# A nanobody against cytochrome c556

The target, cytochrome c556 from Rhodobacterales: MNRTTLAIGIALALVAGGALAHSGVKNATVLARMELMKDMGRQMKVLGRMDKGFINFDAGAVQVAVARIAVLAEKTPTLFEAPAQDPNSEALPVIWDDFSTFAQEAQALEMVTARLTIVQQIDLHPALKQLGAACKSCHGRFRK

The starting binder, a 112-residue nanobody: EVQLVESGGGLVQAGGSLRLSCVASGITSRLRIMAWYRQPPGNERDWVATILRENPQYADSVKGRFTVSRDNAKNTLYLQMNSLEPEDTATYYCWDFYHEIWGQGTLVTVSS

The site comprised target helical residues between A59 and K75 and between E110 and R115, plus the loop from L116 to V119. Small nonpolar residues such as V64, A67, A70 and V71 lay among the charged R68, E74, K75 and E110. The nanobody engaged it through its complementarity-determining regions (CDRs) and framework residue W47. Numbering is sequential along each chain, not an antibody scheme.

All structures and binding outcomes here were predicted from models rather than measured. Each step was compared with the parent sequence, the best design up to that point.

## 1. F97→R

Binder F97, in CDR3, packed against target V64 and A67. For the F97→R variant, binding probably deteriorated sharply. No reliable pose emerged, plausibly because a charged group suited this nonpolar patch poorly, especially beside the target's positive R68.

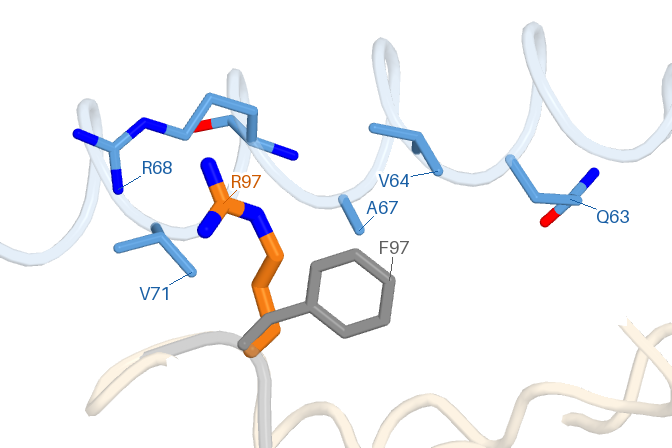
F97→R laid onto the parent's pose near target V64, A67 and R68, with the old side chain gray, the new one orange and target residues blue. The close-ups each come from a single predicted structure, whose polar contacts are dashed; the description keeps to bonds found in a majority of the models.

## 2. F97→I

The same ring, resting on target V64 and A67, was exchanged for isoleucine. The predicted effect on binding was an improvement, and this became the parent sequence. I97 kept A67, while binder W95 took up V64 and binder L52 shifted from target A70 to A67. Binder R32 and R53 lost packing on target E74 and M111, respectively. The smaller hydrophobic side chain may have let its neighbors settle differently.

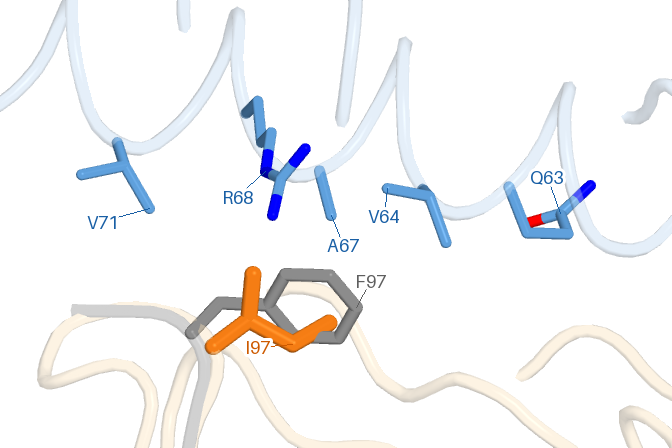
F97→I beside target V64, A67 and R68.

## 3. Y98→R

Binder Y98, in CDR3, lay against target V71, E74 and K75. The modeled grip of the Y98→R variant neither tightened nor loosened appreciably, so tyrosine stayed. Arginine still packed on V71 and formed a salt bridge with E74, which perhaps offset the lost ring contacts.

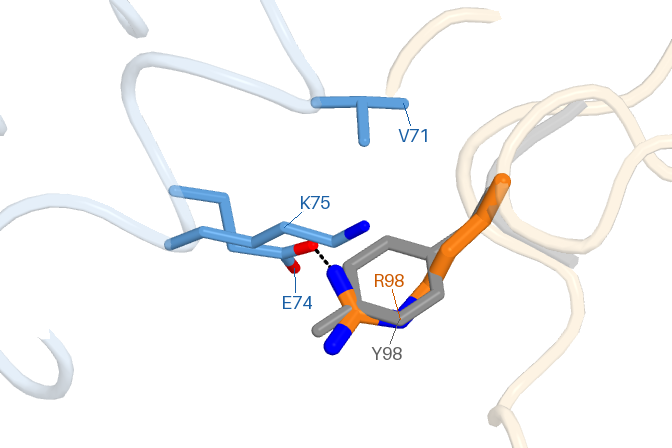
Y98→R beside target V71, E74 and K75.

## 4. N55→G

In CDR2, binder N55 packed on target A114 and hydrogen-bonded to the backbone of A114 and L116. The expected effect of N55→G on affinity was strongly detrimental. The complex could not be modeled with confidence. Glycine has no side-chain amide to make such bonds, and it may also have made the loop too flexible.

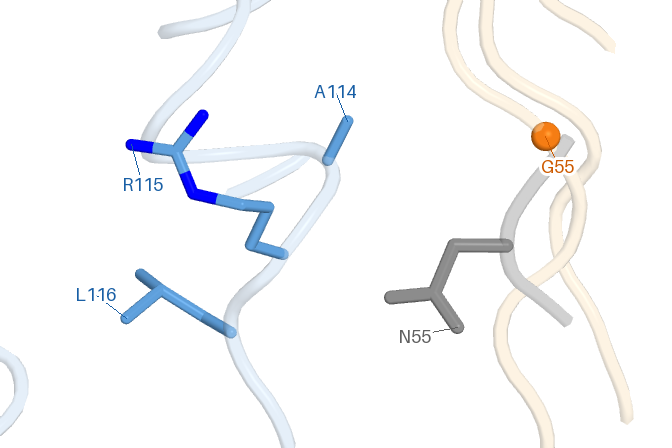
N55→G beside target A114, R115 and L116.

## 5. I33→V and E100→P

Binder I33, in CDR1, covered target A67, A70 and V71, whereas E100, in CDR3, only grazed target R68. The models suggested that the pair left affinity much lower. No dependable pose was found. Valine might have altered the packing, or proline might have distorted CDR3, but their effects could not be separated.

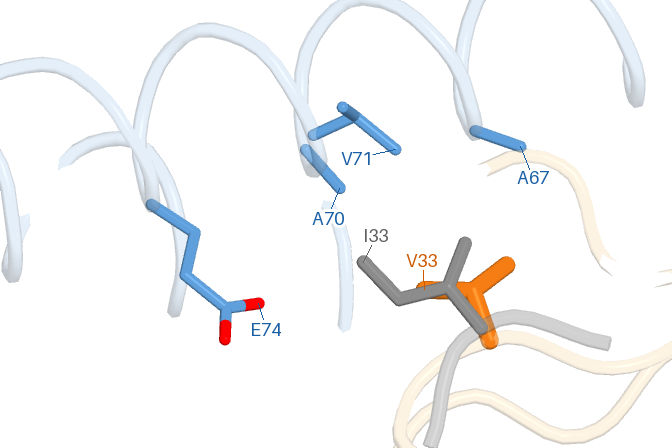
I33→V laid onto the parent's pose near target A67, A70 and V71.

## 6. T50→S

Binder T50, in CDR2, made only marginal contact with target Q63. For the T50→S variant, binding probably weakened greatly. Its placement on the target became uncertain, which so faint a contact did not explain. The missing methyl group may have supported the nanobody's own structure.

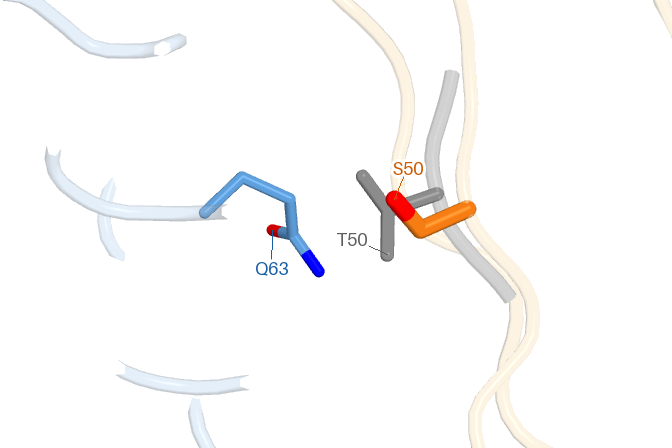
T50→S beside target Q63.

## 7. Y58→S and E100→M

Binder Y58, in CDR2, had no lasting target contact, and E100 brushed target R68. Against the parent sequence, the computed effect on binding was a large reduction. No convincing pose resulted. Losing either internal support from the ring or the negative charge near R68 could have been responsible.

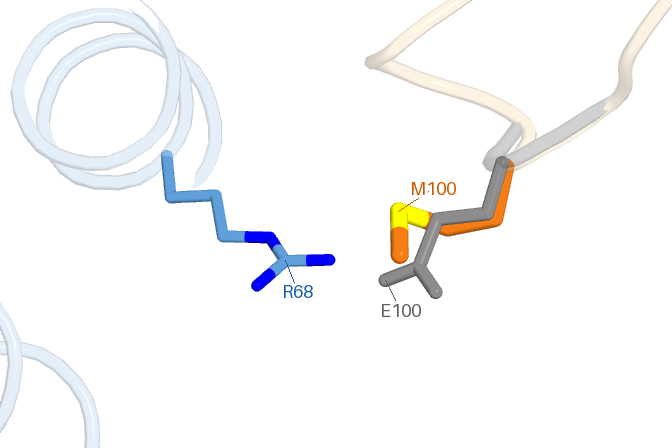
E100→M laid onto the parent's pose near target R68.

## 8. R32→G and Q57→N

Binder R32, in CDR1, formed a salt bridge with target E74. Q57, in CDR2, packed on target Q63 and T117 and hydrogen-bonded to the L116 backbone. The variant's predicted grip loosened considerably. G32 had no steady contact, and N57 engaged only Q63, through packing and a hydrogen bond. Binder R30 gained packing on E74, and Y98 a backbone hydrogen bond to target K75. These apparently did not make up for the lost salt bridge and loop contacts.

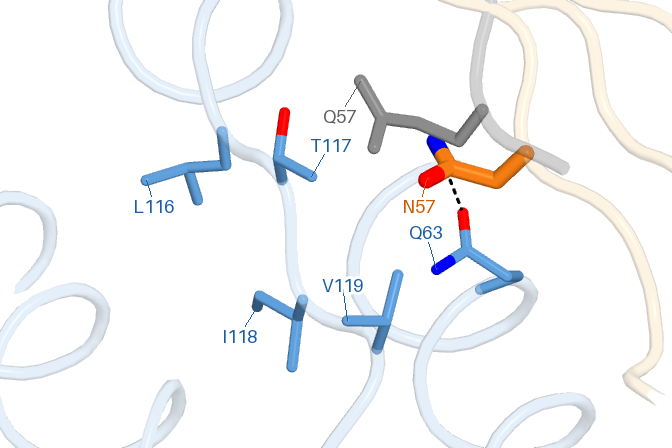
Q57→N beside target Q63, L116 and T117.

## 9. L52→S and R53→N

In CDR2, binder L52 rested on target A67, while R53 packed on target E110 and A114 and formed a salt bridge with E110. The predicted effect on affinity was severely detrimental. No trustworthy pose remained. The pair removed both a hydrophobic contact and a complementary charge, and either loss might have sufficed.

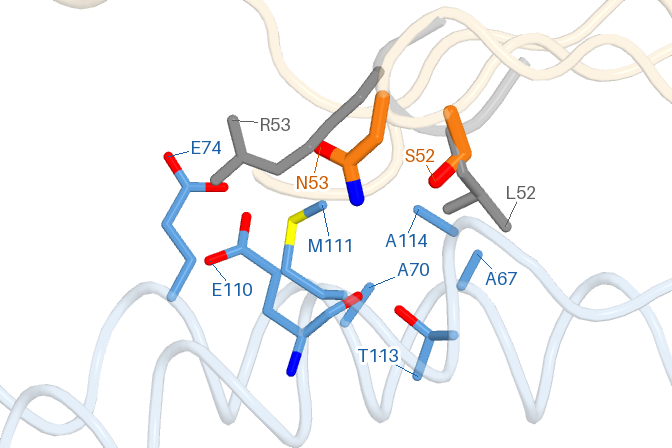
L52→S and R53→N laid onto the parent's pose near target A67, E110 and A114.

## 10. Y98→N

Asparagine replaced the binder tyrosine that spanned target V71, E74 and K75. It appeared from the model that Y98→N left affinity far lower. N98 retained only V71. Unlike arginine in step 3, this short, neutral side chain seemingly offered nothing in exchange for the ring's reach.

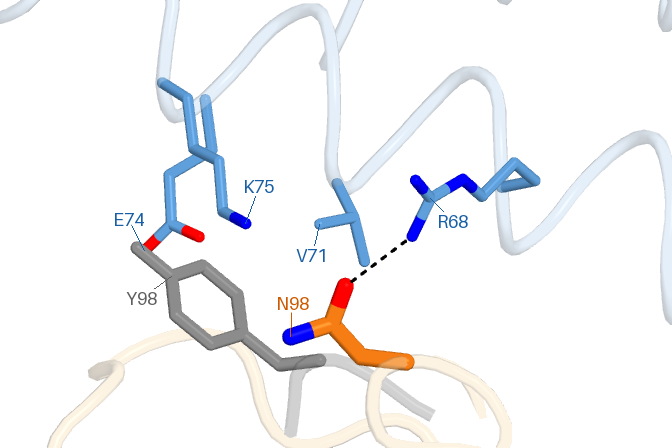
Y98→N beside target V71, E74 and K75.

## 11. L52→I and Q57→N

Binder L52 touched target A67, and Q57 reached target Q63, T117 and the L116 backbone. For this variant, binding probably improved, and both replacements entered the parent sequence. I52 packed across target V66, A67, A70, T113 and A114, N57 kept only Q63, and binder R53 regained target M111. Isoleucine's branching may have fitted the surface better, although neither replacement was tested alone. Asparagine at 57 was evidently acceptable here, which cast suspicion on R32→G in step 8.

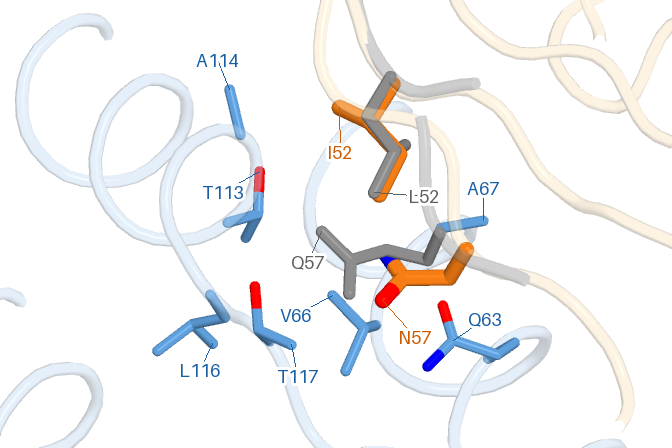
L52→I and Q57→N beside target Q63, V66, A67, T113 and A114.

## 12. P56→I

Binder P56, in CDR2, had no persistent contact with the target. The computed effect of P56→I on binding was essentially neutral, and proline was retained. Isoleucine made no steady contact either, suggesting that the added hydrophobic surface had nothing to pack against.

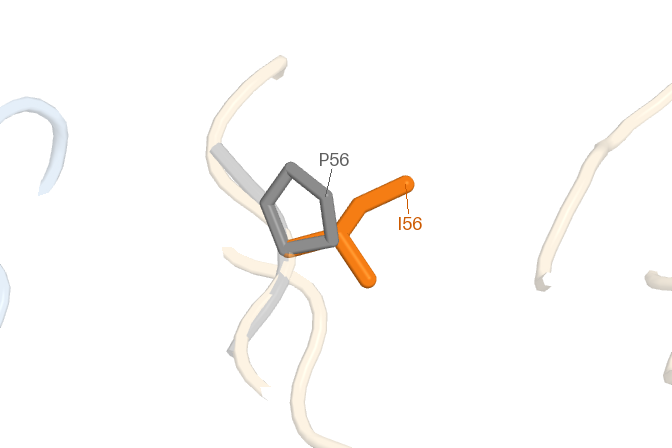
P56→I, with no target residue close enough to be drawn.

## 13. N57→G and Y98→D

Binder N57 packed on target Q63, and Y98 on target V71, E74 and K75. The variant's modeled grip loosened markedly. G57 scarcely reached Q63, and binder I52 lost target A70 and T113. D98 kept V71 and formed a salt bridge with K75. Both D98 and binder I97 made backbone hydrogen bonds to target R68, on which I97 also packed. The new polar contacts apparently failed to repay the lost packing, though neither replacement could be singled out.

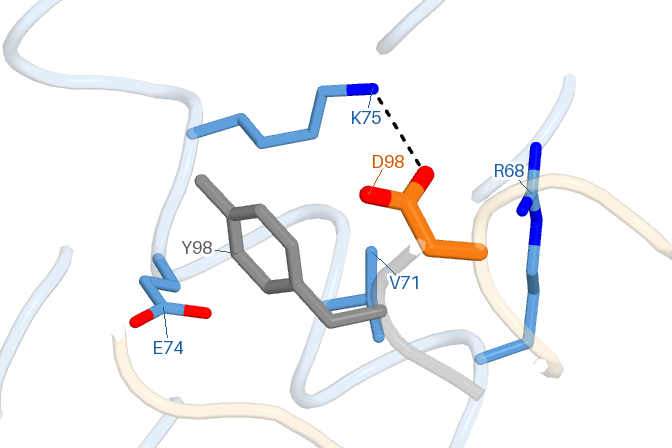
Y98→D beside target R68, V71, E74 and K75.

## 14. N57→K and I97→Q

Binder N57 lay against target Q63, and I97 against target A67. The expected effect of the pair on affinity was highly detrimental. The binder could not be placed reliably. A polar group on the nonpolar patch would echo step 1, but the longer, charged lysine might also have fitted poorly.

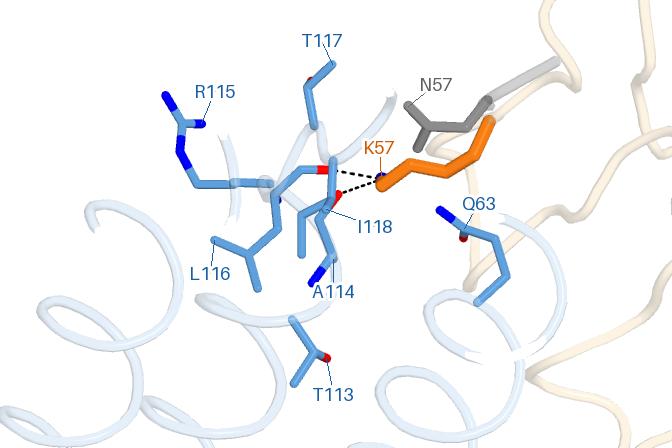
N57→K beside target Q63, L116 and T117.

## 15. H99→Y

Binder H99, in CDR3, made no sustained target contact. It seemed that H99→Y left predicted affinity about where it was, so histidine stayed. Tyrosine likewise found no steady partner, consistent with a position that contributed little directly.

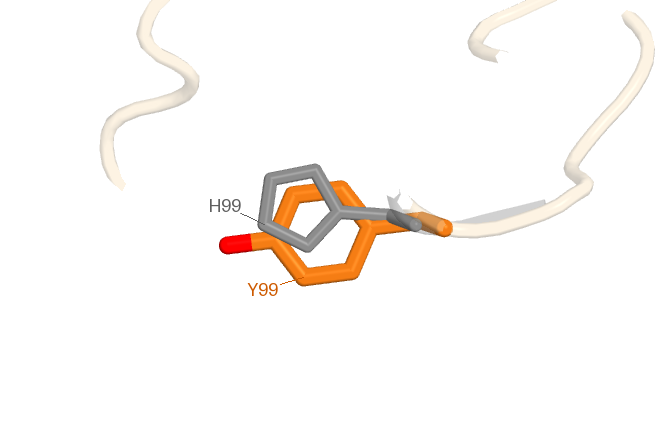
H99→Y, with no target residue near enough to be shown.

## 16. R53→N and I97→M

Binder R53 formed a salt bridge with target E110 and packed on M111 and A114, while I97 touched target A67. For this variant, binding probably deteriorated steeply. As in step 9, which also included R53→N, no credible pose emerged. The lost salt bridge was thus a reasonable suspect, although flexible methionine could have contributed.

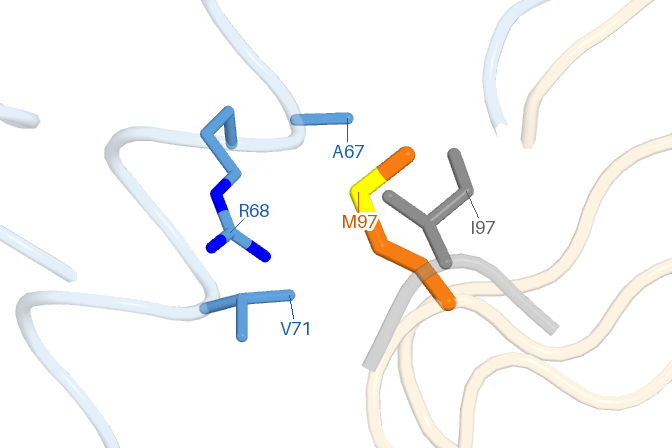
I97→M beside target A67, R68 and V71.

## 17. I33→P and I97→F

Binder I33 covered target A67, A70 and V71, and I97 touched A67. The predicted effect on binding was an improvement over the parent sequence, and both replacements were kept. P33 packed on A67 and V71, and the restored F97 on target V64 and A67. Binder R32 regained packing on target E74, while I52 lost A70 and W95 lost V64. Proline may have stiffened CDR1 or made room for the ring. Since isoleucine had been favored in step 2, the preference at 97 possibly depended on its neighbors.

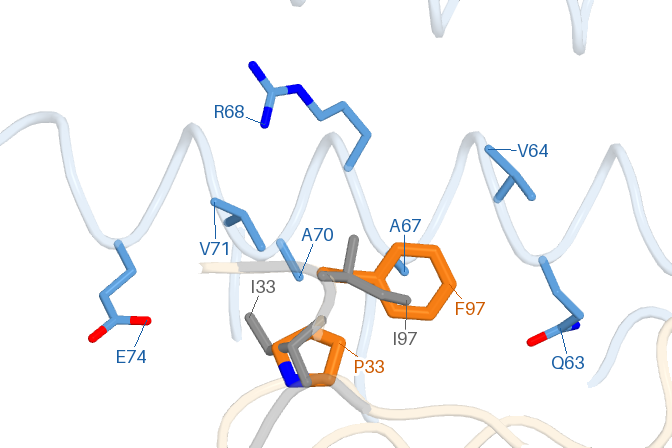
I33→P and I97→F beside target V64, A67, A70 and V71.

## 18. R32→I and E100→F

Binder R32 packed on target E74 and formed a salt bridge with it, and E100 now formed one with target R68. The variant's computed grip loosened substantially. I32 made no steady contact, F100 merely packed on R68, and binder Y98 lost E74. Hydrophobic side chains seemed poor substitutes for these charge pairs, though each replacement's share was unresolved.

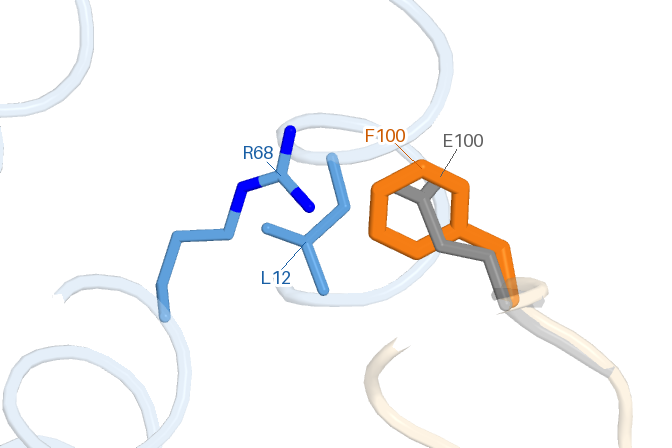
E100→F beside target L12 and R68, with the parent binder laid onto the new pose.

## The resulting design and what the target favored

The best design overall came from step 17: EVQLVESGGGLVQAGGSLRLSCVASGITSRLRPMAWYRQPPGNERDWVATIIRENPNYADSVKGRFTVSRDNAKNTLYLQMNSLEPEDTATYYCWDFYHEIWGQGTLVTVSS

It differed from the start by I33→P, L52→I and Q57→N, position 97 having returned to phenylalanine. Its interface was modeled with confidence, and its predicted binding was far better than that of the start.

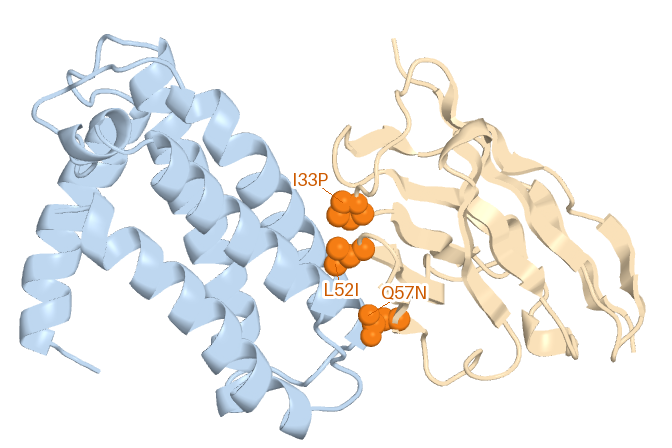
The final complex, with the target pale blue, the binder pale orange and side chains that differ from the start as orange spheres.

The predictions favored a nonpolar center, with binder P33, I52 and F97 meeting on target A67 and extending to V64, V66, V71 and A114. Position 97 accepted phenylalanine or isoleucine, depending on context. Position 98 needed a long or broad side chain, tyrosine or arginine, that reached both target V71 and E74.

Around this center, the models favored complementary charges: binder R32 against target E74, R53 against E110, and E100 against R68. That evidence came only from paired replacements. Binder N55 supplied hydrogen bonds to the target backbone at A114 and L116, while T50, N57 and the untested W47 gathered around target Q63.

The predictions argued against charged or polar groups at binder position 97, short polar residues at 98, glycine at 55, serine at 50, and removal of the surrounding charges. Replacements at 56 and 99, which lacked steady target contacts, offered no predicted gain.